# Mutating a nanobody against a PaaI family thioesterase

The target is a PaaI family thioesterase from Actinomycetes, and the sequence used may cover a single domain of it.

Target sequence: MSGFIDHIGIDGSGEHQTLRTDERHRNASGGVQGGVIATLMDTAMGRAVSEGLDEGRVAMTLQLSISYLNRAEVGDVLTGIGRVRKRSKEITFVDADVVNQDGVEVAHGTATFTSTQPR

The starting design is a nanobody (VHH) of 121 residues, numbered sequentially along the chain rather than by an antibody scheme.

Starting sequence: QVQLVESGGGLVQAGGSLRLSCAASGFTISNSLAYWYRQAPGKEREWVAAIGIKPPTTRYADSVKGRFTISRDNAKNTVYLQMNSLKPEDTAVYYCNVIRGGRGEPAQDYWGQGTQVTVSA

Here is the predicted structure of the unmutated complex.
């Protein structure tokens, strides 16, 4: 069964989350929709948080803030790179960048995550 | 052939300073995001610092903010990490990481081999 990540087309098989953008991702002004970039970023952050979690726990986003720094064009290959800034008992603070195929920083974000056991 | 070579590590007393260098060859570092990571024995690799392209915005892990400075010298094709007020907990192998895209390909990681930093009490 495909989820939203698969529907968007985010590929998590490599070291980082990636997205080859196409017409599905186009916004009204012709560039890549900001929500697509946000989804890639959130997924990359969640992966970074999850790599440090005890077995059986899953990462959950509490807050996400994004600065869109450079335009992404349809056809760009985007990479989401999440980094844990700090882990505390209940909250993990995370940074992330989204870059294009030329290494241009499309967006930077900060977030807070918590963890829970899946039911 | 893309290559990153770290240098500048060594043994230093607490309170001291070191400057790490990451020299790139086979590509131009000016259009790349650059990061420093570190890994202490028995611990997971952790992010330390990042520098953007233009503007070259710098970002730091909380544990090093105010003590470490990342910079890039495009003319020398090199990224630096200036480490001041070093503490024993800064002891680790430090890795340079660069994210560079290829034409029509996803951005790819490039990693150096690492340089050891040891901070004695």
């Amino acid at each position: 069964m495909s989820g939203f990540i698969d529907h968007i087309g985010i590929d998590g098989s490599g070291e980082h989350q990636t997205l080859r953008t196409d017409e599905r991702h186009r916004n009204a002004s012709g560039g890549v929709q900001g929500g697509v970039i946000a989804t890639l970023m959130d997924t990359a952050m969640g992966r970074a948080v999850s790599e440090g979690l005890d077995e059986g726990r899953v990462a959950m986003t509490l807050q996400l803030s994004i600065s869109y720094l450079n335009r992404a064009e349809v056809g760009d290959v985007l990479t989401g790179i999440g980094r844990v800034r700090k882990r505390s008992k209940e909250i993990t603070f995370v940074d992330a960048d989204v870059v294009n195929q030329d290494g241009v920083e499309v967006a930077h974000g900060t977030a807070t995550f918590t963890s829970t056991q899946p039911r | 052939q893309v290559q990153l070579v770290e240098s500048g590590g060594g043994l230093v007393q607490a309170g001291g300073s070191l400057r790490l260098s990451c020299a790139a060859s086979g590509f131009t570092i000016s259009n790349s995001l650059a990061y420093w990571y570190r890994q202490a024995p028995g611990k997971e690799r952790e992010w330390v610092a990042a520098i953007g392209i233009k503007p070259p915005t710098t970002r730091y892990a909380d544990s090093v903010k105010g003590r470490f400075t990342i910079s890039r010298d495009n003319a020398k094709n090199t990224v630096y990490l200036q480490m001041n007020s070093l503490k024993p907990e800064d002891t680790a192998v430090y890795y340079c990481n660069v994210i560079r895209g290829g034409r029509g390909e996803p951005a790819q990681d490039y990693w150096g081999q690492g340089t050891q930093v040891t901070v004695s009490a």

Nothing here has been made or assayed: every structure and every effect on binding is computed. The starting nanobody has no dependable placement on the target, so none of its residues can be assigned a partner. It serves as the first incumbent, the best design so far. Each design is built on the incumbent of the moment and compared with it.

## 1. A107Q

With A107Q in the binder's CDR3, predicted affinity falls. Glutamine replaces a methyl group with a longer side chain that can donate and accept hydrogen bonds. Neither version settles reliably on the target, so no contact explains the loss. The starting design remains the incumbent.

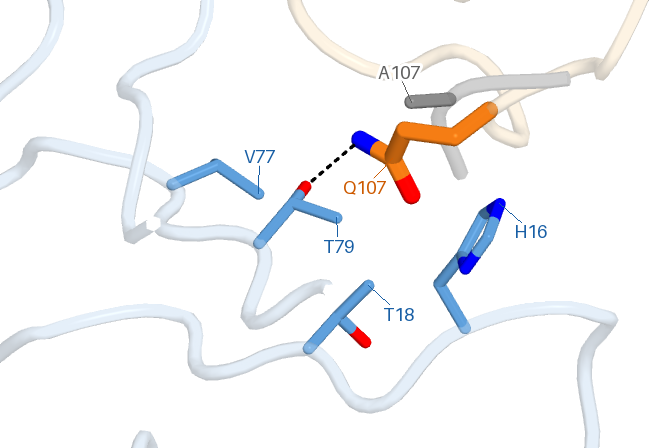
A107Q near target H16, T18, V77 and T79, with the old binder laid onto the new pose; close-ups show the old side chain in gray, the new in orange and target residues in blue. These views use one predicted model apiece and draw its polar contacts as dashes; some don't hold up in repeat predictions, and the text doesn't count them.

## 2. G104Y

G104Y, also in CDR3, lowers predicted affinity. The binding position is uncertain both before and after. Glycine allows backbone angles that tyrosine disfavors, so the loop may lose a useful shape, though this is only an inference. The binder keeps G104.

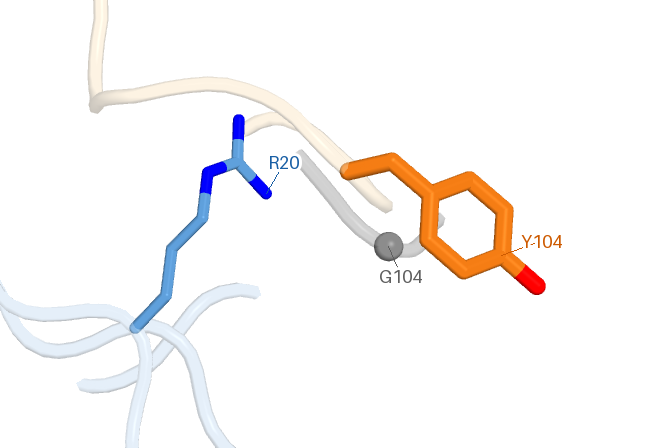
G104Y, shown with target R20.

## 3. D109E

The CDR3 mutation D109E leaves predicted affinity about level. It keeps the negative charge and extends it by a methylene group. The nanobody still lacks a well-defined site, and the extra reach brings no evident benefit, so the incumbent stays.

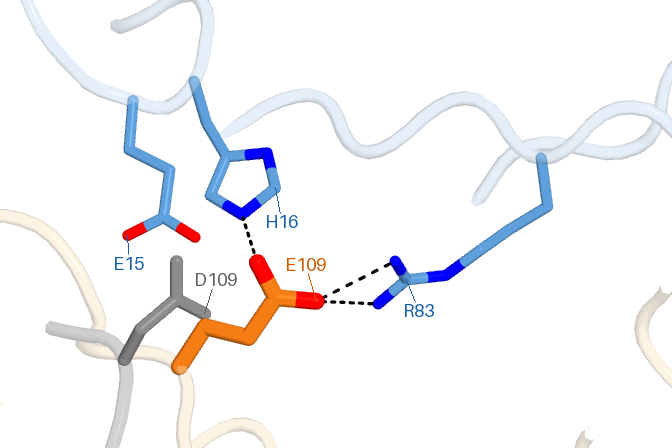
D109E alongside target E15, H16 and R83.

## 4. G101E and G104K

G101E and G104K enter CDR3 together, and predicted affinity falls. Two flexible glycines give way to long side chains of opposite charge, with no trustworthy contacts for either. Restricting the loop could be the cost, as with G104Y, but the effects of the two mutations cannot be separated. Both are dropped.

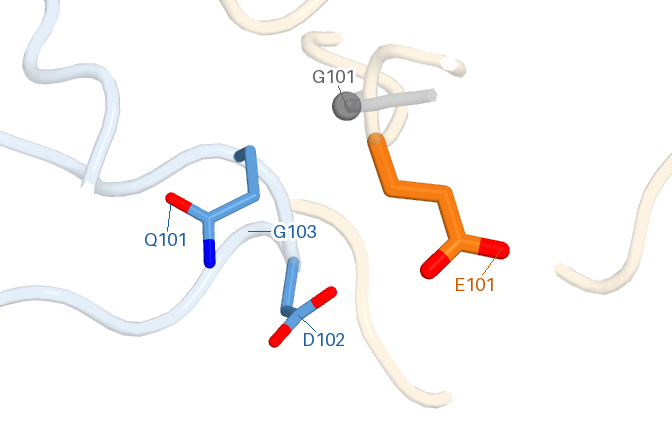
G101E with target Q101, D102 and G103.

## 5. L33F

Predicted affinity falls with L33F in CDR1. The binder's side chain stays hydrophobic but changes from a branched aliphatic group to a larger, flat ring. The complex is too uncertain to show what either touches, and leucine is retained.

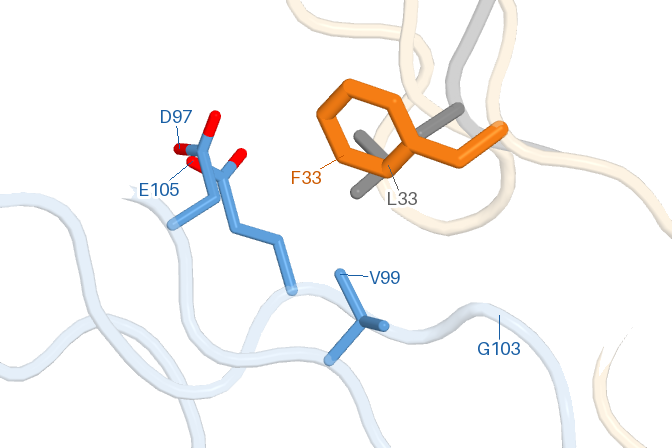
L33F and target D97, V99, G103 and E105.

## 6. L33Y and G104E

Pairing L33Y in CDR1 with G104E in CDR3 lowers predicted affinity. The design combines an aromatic ring at binder position 33 with the loss of glycine at 104, and each kind of change has already done poorly alone. Either or both could be responsible, and no reliable placement emerges to decide it. The incumbent is unchanged.

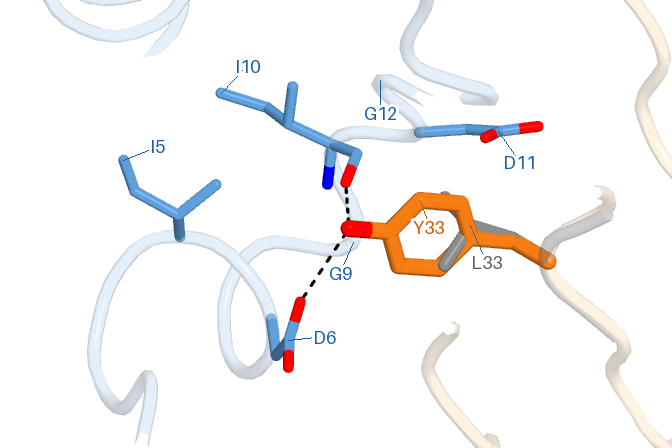
L33Y near target I5, D6, I10 and D11, with the old binder overlaid on the new pose.

## 7. G101Y

For G101Y alone, predicted affinity falls. Tyrosine gives CDR3 a broad surface for packing, but the model finds no convincing place for it. Together with the design containing G101E, this suggests that binder position 101 benefits from being small or flexible. Glycine stays.

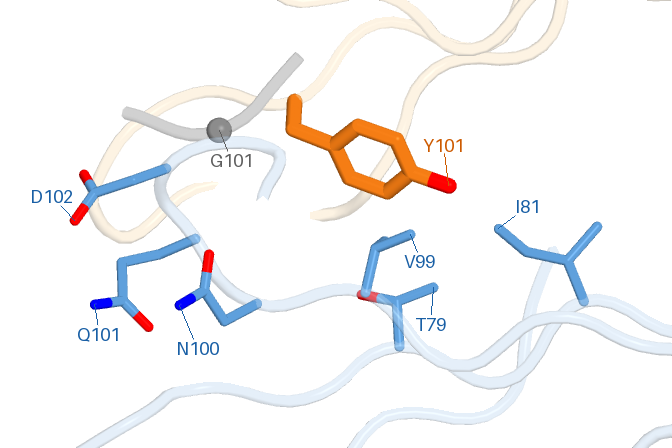
G101Y beside target T79, I81, V99, N100, Q101 and D102.

## 8. A107H

A107H brings a drop in predicted affinity. Histidine, like glutamine, is larger and more polar than the CDR3 alanine it replaces. A preference for a small side chain would fit both results, although the unresolved binding geometry cannot confirm it. The binder keeps A107.

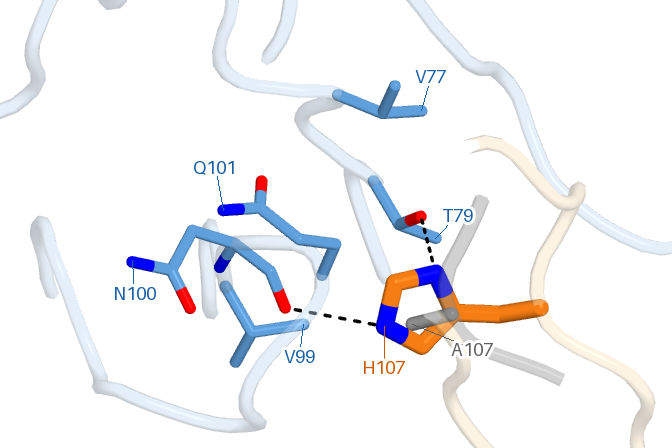
A107H with target V77, T79, V99, N100 and Q101.

## 9. R59K

In CDR2, R59K lowers predicted affinity. Lysine preserves the positive charge but lacks arginine's flat guanidinium group, which can hydrogen-bond in several directions. Charge alone may therefore be insufficient here, though no partner can be identified with confidence. The mutation is not kept.

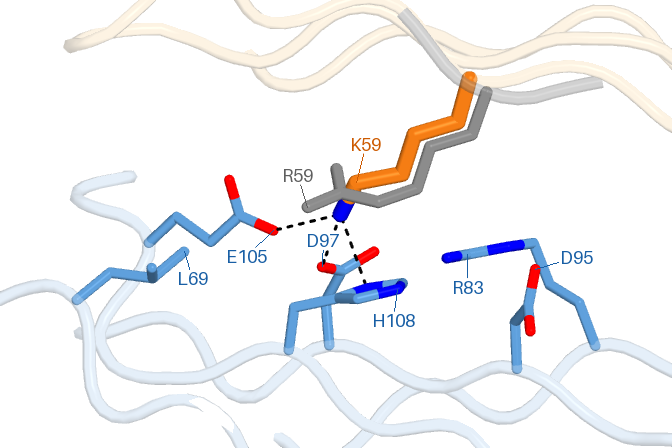
R59K among target L69, R83, D95, D97, E105 and H108.

## 10. R59Q

Predicted affinity also falls with R59Q. Glutamine retains some hydrogen bonding but gives up both charge and reach. The nanobody's position remains uncertain, yet the two substitutions together hint that arginine itself matters at binder position 59. It stays in the incumbent.

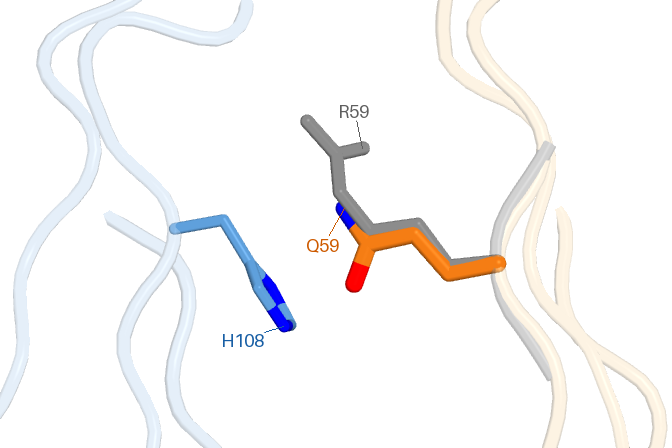
R59Q and target H108, with the old binder superimposed on the new pose.

## 11. L33W

L33W puts the largest aromatic side chain into CDR1, and predicted affinity falls. There are no dependable contacts to compare. Following phenylalanine and tyrosine, the result suggests that extra ring surface is of no use at this binder position, and L33 is kept.

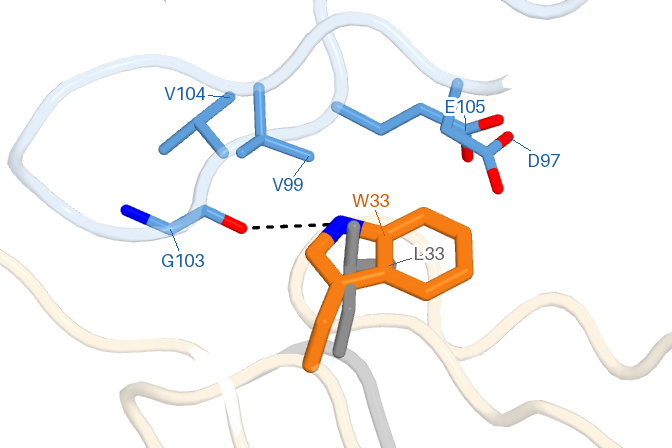
L33W next to target D97, V99, G103, V104 and E105.

## 12. Y35R

With Y35R at the end of CDR1, predicted affinity declines. One large side chain replaces another, trading an aromatic ring for a flexible chain with a positive tip. Neither design docks convincingly, so the cause is unresolved. The starting design is still the incumbent.

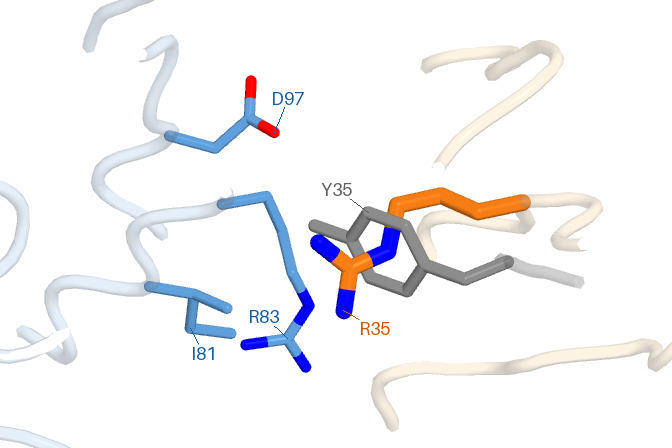
Y35R with target I81, R83 and D97.

## 13. R59K and G102A

Combining R59K in CDR2 with G102A in CDR3 lowers predicted affinity. R59K already does so alone, and adding a methyl group at binder position 102 fails to rescue it. The effect of G102A itself is unknown, and there is no settled interface to inspect. Neither mutation is carried forward.

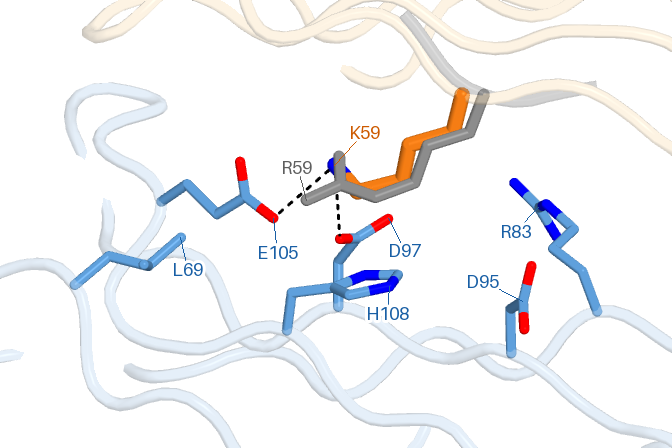
R59K in the double mutant, with target L69, R83, D95, D97, E105 and H108.

## 14. L33H

L33H makes predicted affinity fall, again without a clear binding arrangement. Histidine is smaller and more polar than the other rings tried here, so bulk alone is an incomplete explanation. Leucine's branched aliphatic shape may simply suit binder position 33 better than a flat ring, and it remains.

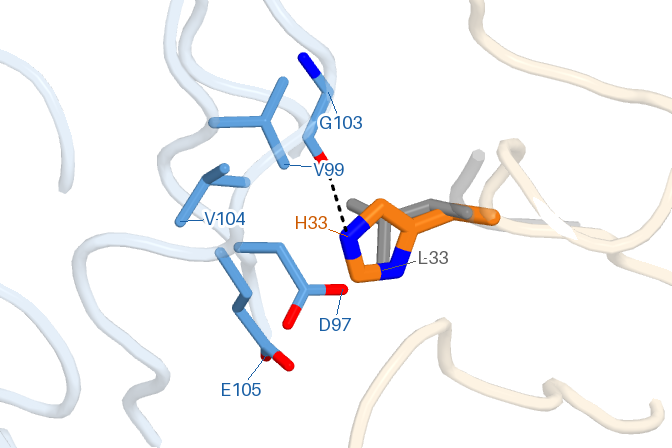
L33H beside target D97, V99, G103, V104 and E105.

## 15. I53W

With I53W in CDR2, predicted affinity rises. The isoleucine version has no reliable placement, whereas the binder's W53 now rests against target G103 and V104. A glycine leaves its backbone exposed and a valine offers a small hydrophobic surface, both reasonable partners for a broad indole ring. That fit may be what helps the nanobody settle on a site. This design becomes the incumbent.

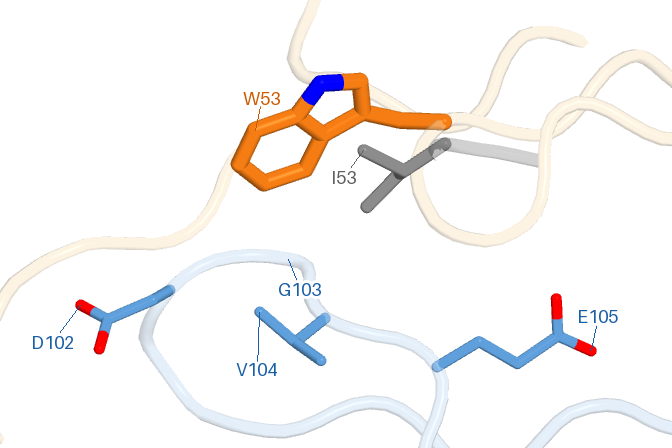
I53W with target D102, G103, V104 and E105.

## 16. I99E

I99E in CDR3 sends predicted affinity sharply down. In the incumbent, binder I99 lies against I81 on a target strand, a match between hydrophobic side chains. With glutamate, the whole placement becomes unreliable. A likely reason is that a carboxylate must shed water to sit against isoleucine and gains no compensating partner there. The I53W design remains the incumbent.

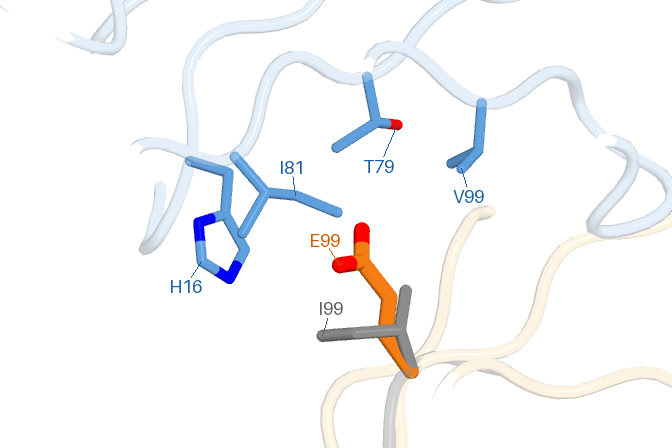
I99E near target H16, T79, I81 and V99, with the variant laid onto the earlier design's pose.

## 17. N31T and Y35G

N31T and Y35G change CDR1 together, and predicted affinity rises steeply. Binder N31 only grazes target D102, and T31 brushes both D102 and G103 in the same loop. The bigger structural change is at binder position 35, where tyrosine sits against target I81 and R83 and glycine makes no persistent contact.

The contacts alone do not explain so large a gain. Removing the ring might let the nanobody sit more comfortably against the target's strand, which would be consistent with the equally bulky arginine failing to help earlier. Threonine might also contribute by shaping CDR1. Neither mutation is tried alone, so the credit belongs to the pair. Both join I53W in the new incumbent.

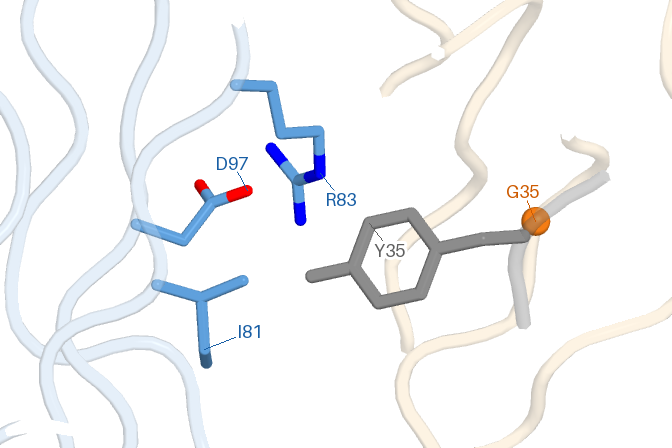
Y35G with target I81, R83 and D97.

## 18. I99V

Predicted affinity barely moves with I99V. Valine is a carbon shorter than isoleucine, but it is still branched and hydrophobic, and it still meets target I81. Set beside I99E, this suggests that nonpolar character matters more than exact length at binder position 99. The incumbent keeps isoleucine.

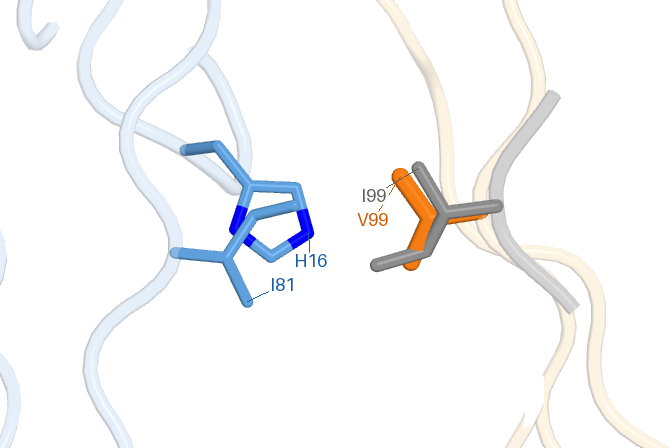
I99V alongside target H16 and I81.

## 19. K54G

K54G in CDR2 raises predicted affinity. In the incumbent, binder K54 has a backbone hydrogen bond with target N70, leans on target V104 and pairs its main chain with that of target E105. G54 retains a backbone hydrogen bond to that glutamate and gives up the other contacts.

The neighbors adjust as well. Binder W53 stops packing against target V104 and gains a backbone hydrogen bond to target E105, while binder P55 leaves target L69. Binder R59 loses its hydrogen bond to target H108 and comes to rest on target D95. Glycine's flexibility may let CDR2 present its backbone better to the target's loop, outweighing the lost contacts. This design becomes the incumbent.

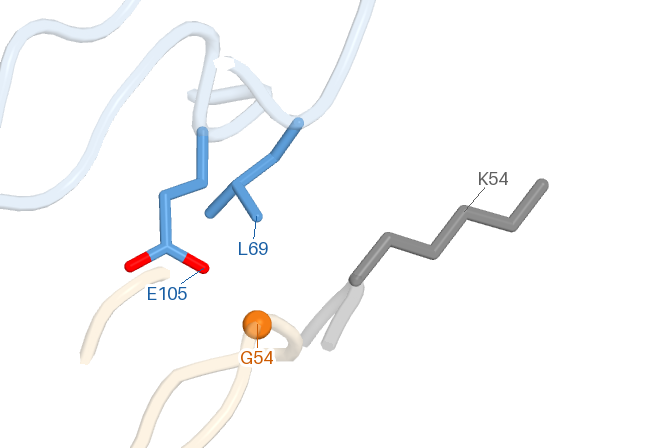
K54G with target L69 and E105, the old binder being laid onto the new pose.

## The resulting design

The best design carries N31T, Y35G, I53W and K54G. Its predicted affinity is far above that of the start, and its modelled interface is moderately confident.

Final sequence: QVQLVESGGGLVQAGGSLRLSCAASGFTISTSLAGWYRQAPGKEREWVAAIGWGPPTTRYADSVKGRFTISRDNAKNTVYLQMNSLKPEDTAVYYCNVIRGGRGEPAQDYWGQGTQVTVSA

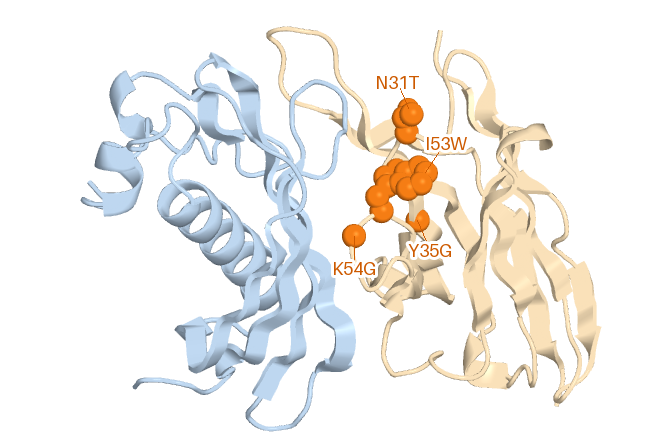
The whole final complex, with the target in pale blue, the binder in pale orange and side chains that differ from the start as orange spheres.

## What the predictions favor against this target

The modelled site spans the target's strands and adjoining loops. The predictions favor a branched hydrophobic residue at binder position 99, against target I81: isoleucine or valine serves, and glutamate should be avoided. Binder L33 packs against target D97 and is preferred to every ring tried there, although those comparisons precede any reliable placement.

In CDR2, the predictions favor tryptophan at 53 and glycine at 54, both making backbone hydrogen bonds to target E105. Binder R59 forms salt bridges with target D97 and E105 and lies against D95 and H108, despite the like charge of nearby target R83. This acidic patch offers a plausible reason to keep arginine over lysine or glutamine. In CDR1, T31 and G35 are favored as a pair, so filling every space with a large side chain is a poor guide here.

The framework also contributes, though it is never mutated. Binder W47 covers target R83, R85 and D95. Binder D62 engages target R85 through a salt bridge and a main-chain hydrogen bond, and also packs against R85 and K86.

In CDR3, binder G102 pairs its backbone with target Q101. Target R20 takes a backbone hydrogen bond from binder G104 and a salt bridge from binder E105, while binder P106 sits on target T18 and V77. Binder D109 packs and hydrogen-bonds with target H16, though close to the like-charged target E15. The early designs, with less certain structures, argue against enlarging binder positions 101, 104 and 107. Overall, the predictions favor a nonpolar partner for target I81, complementary charges around it, and small residues where the binder's loops approach the target.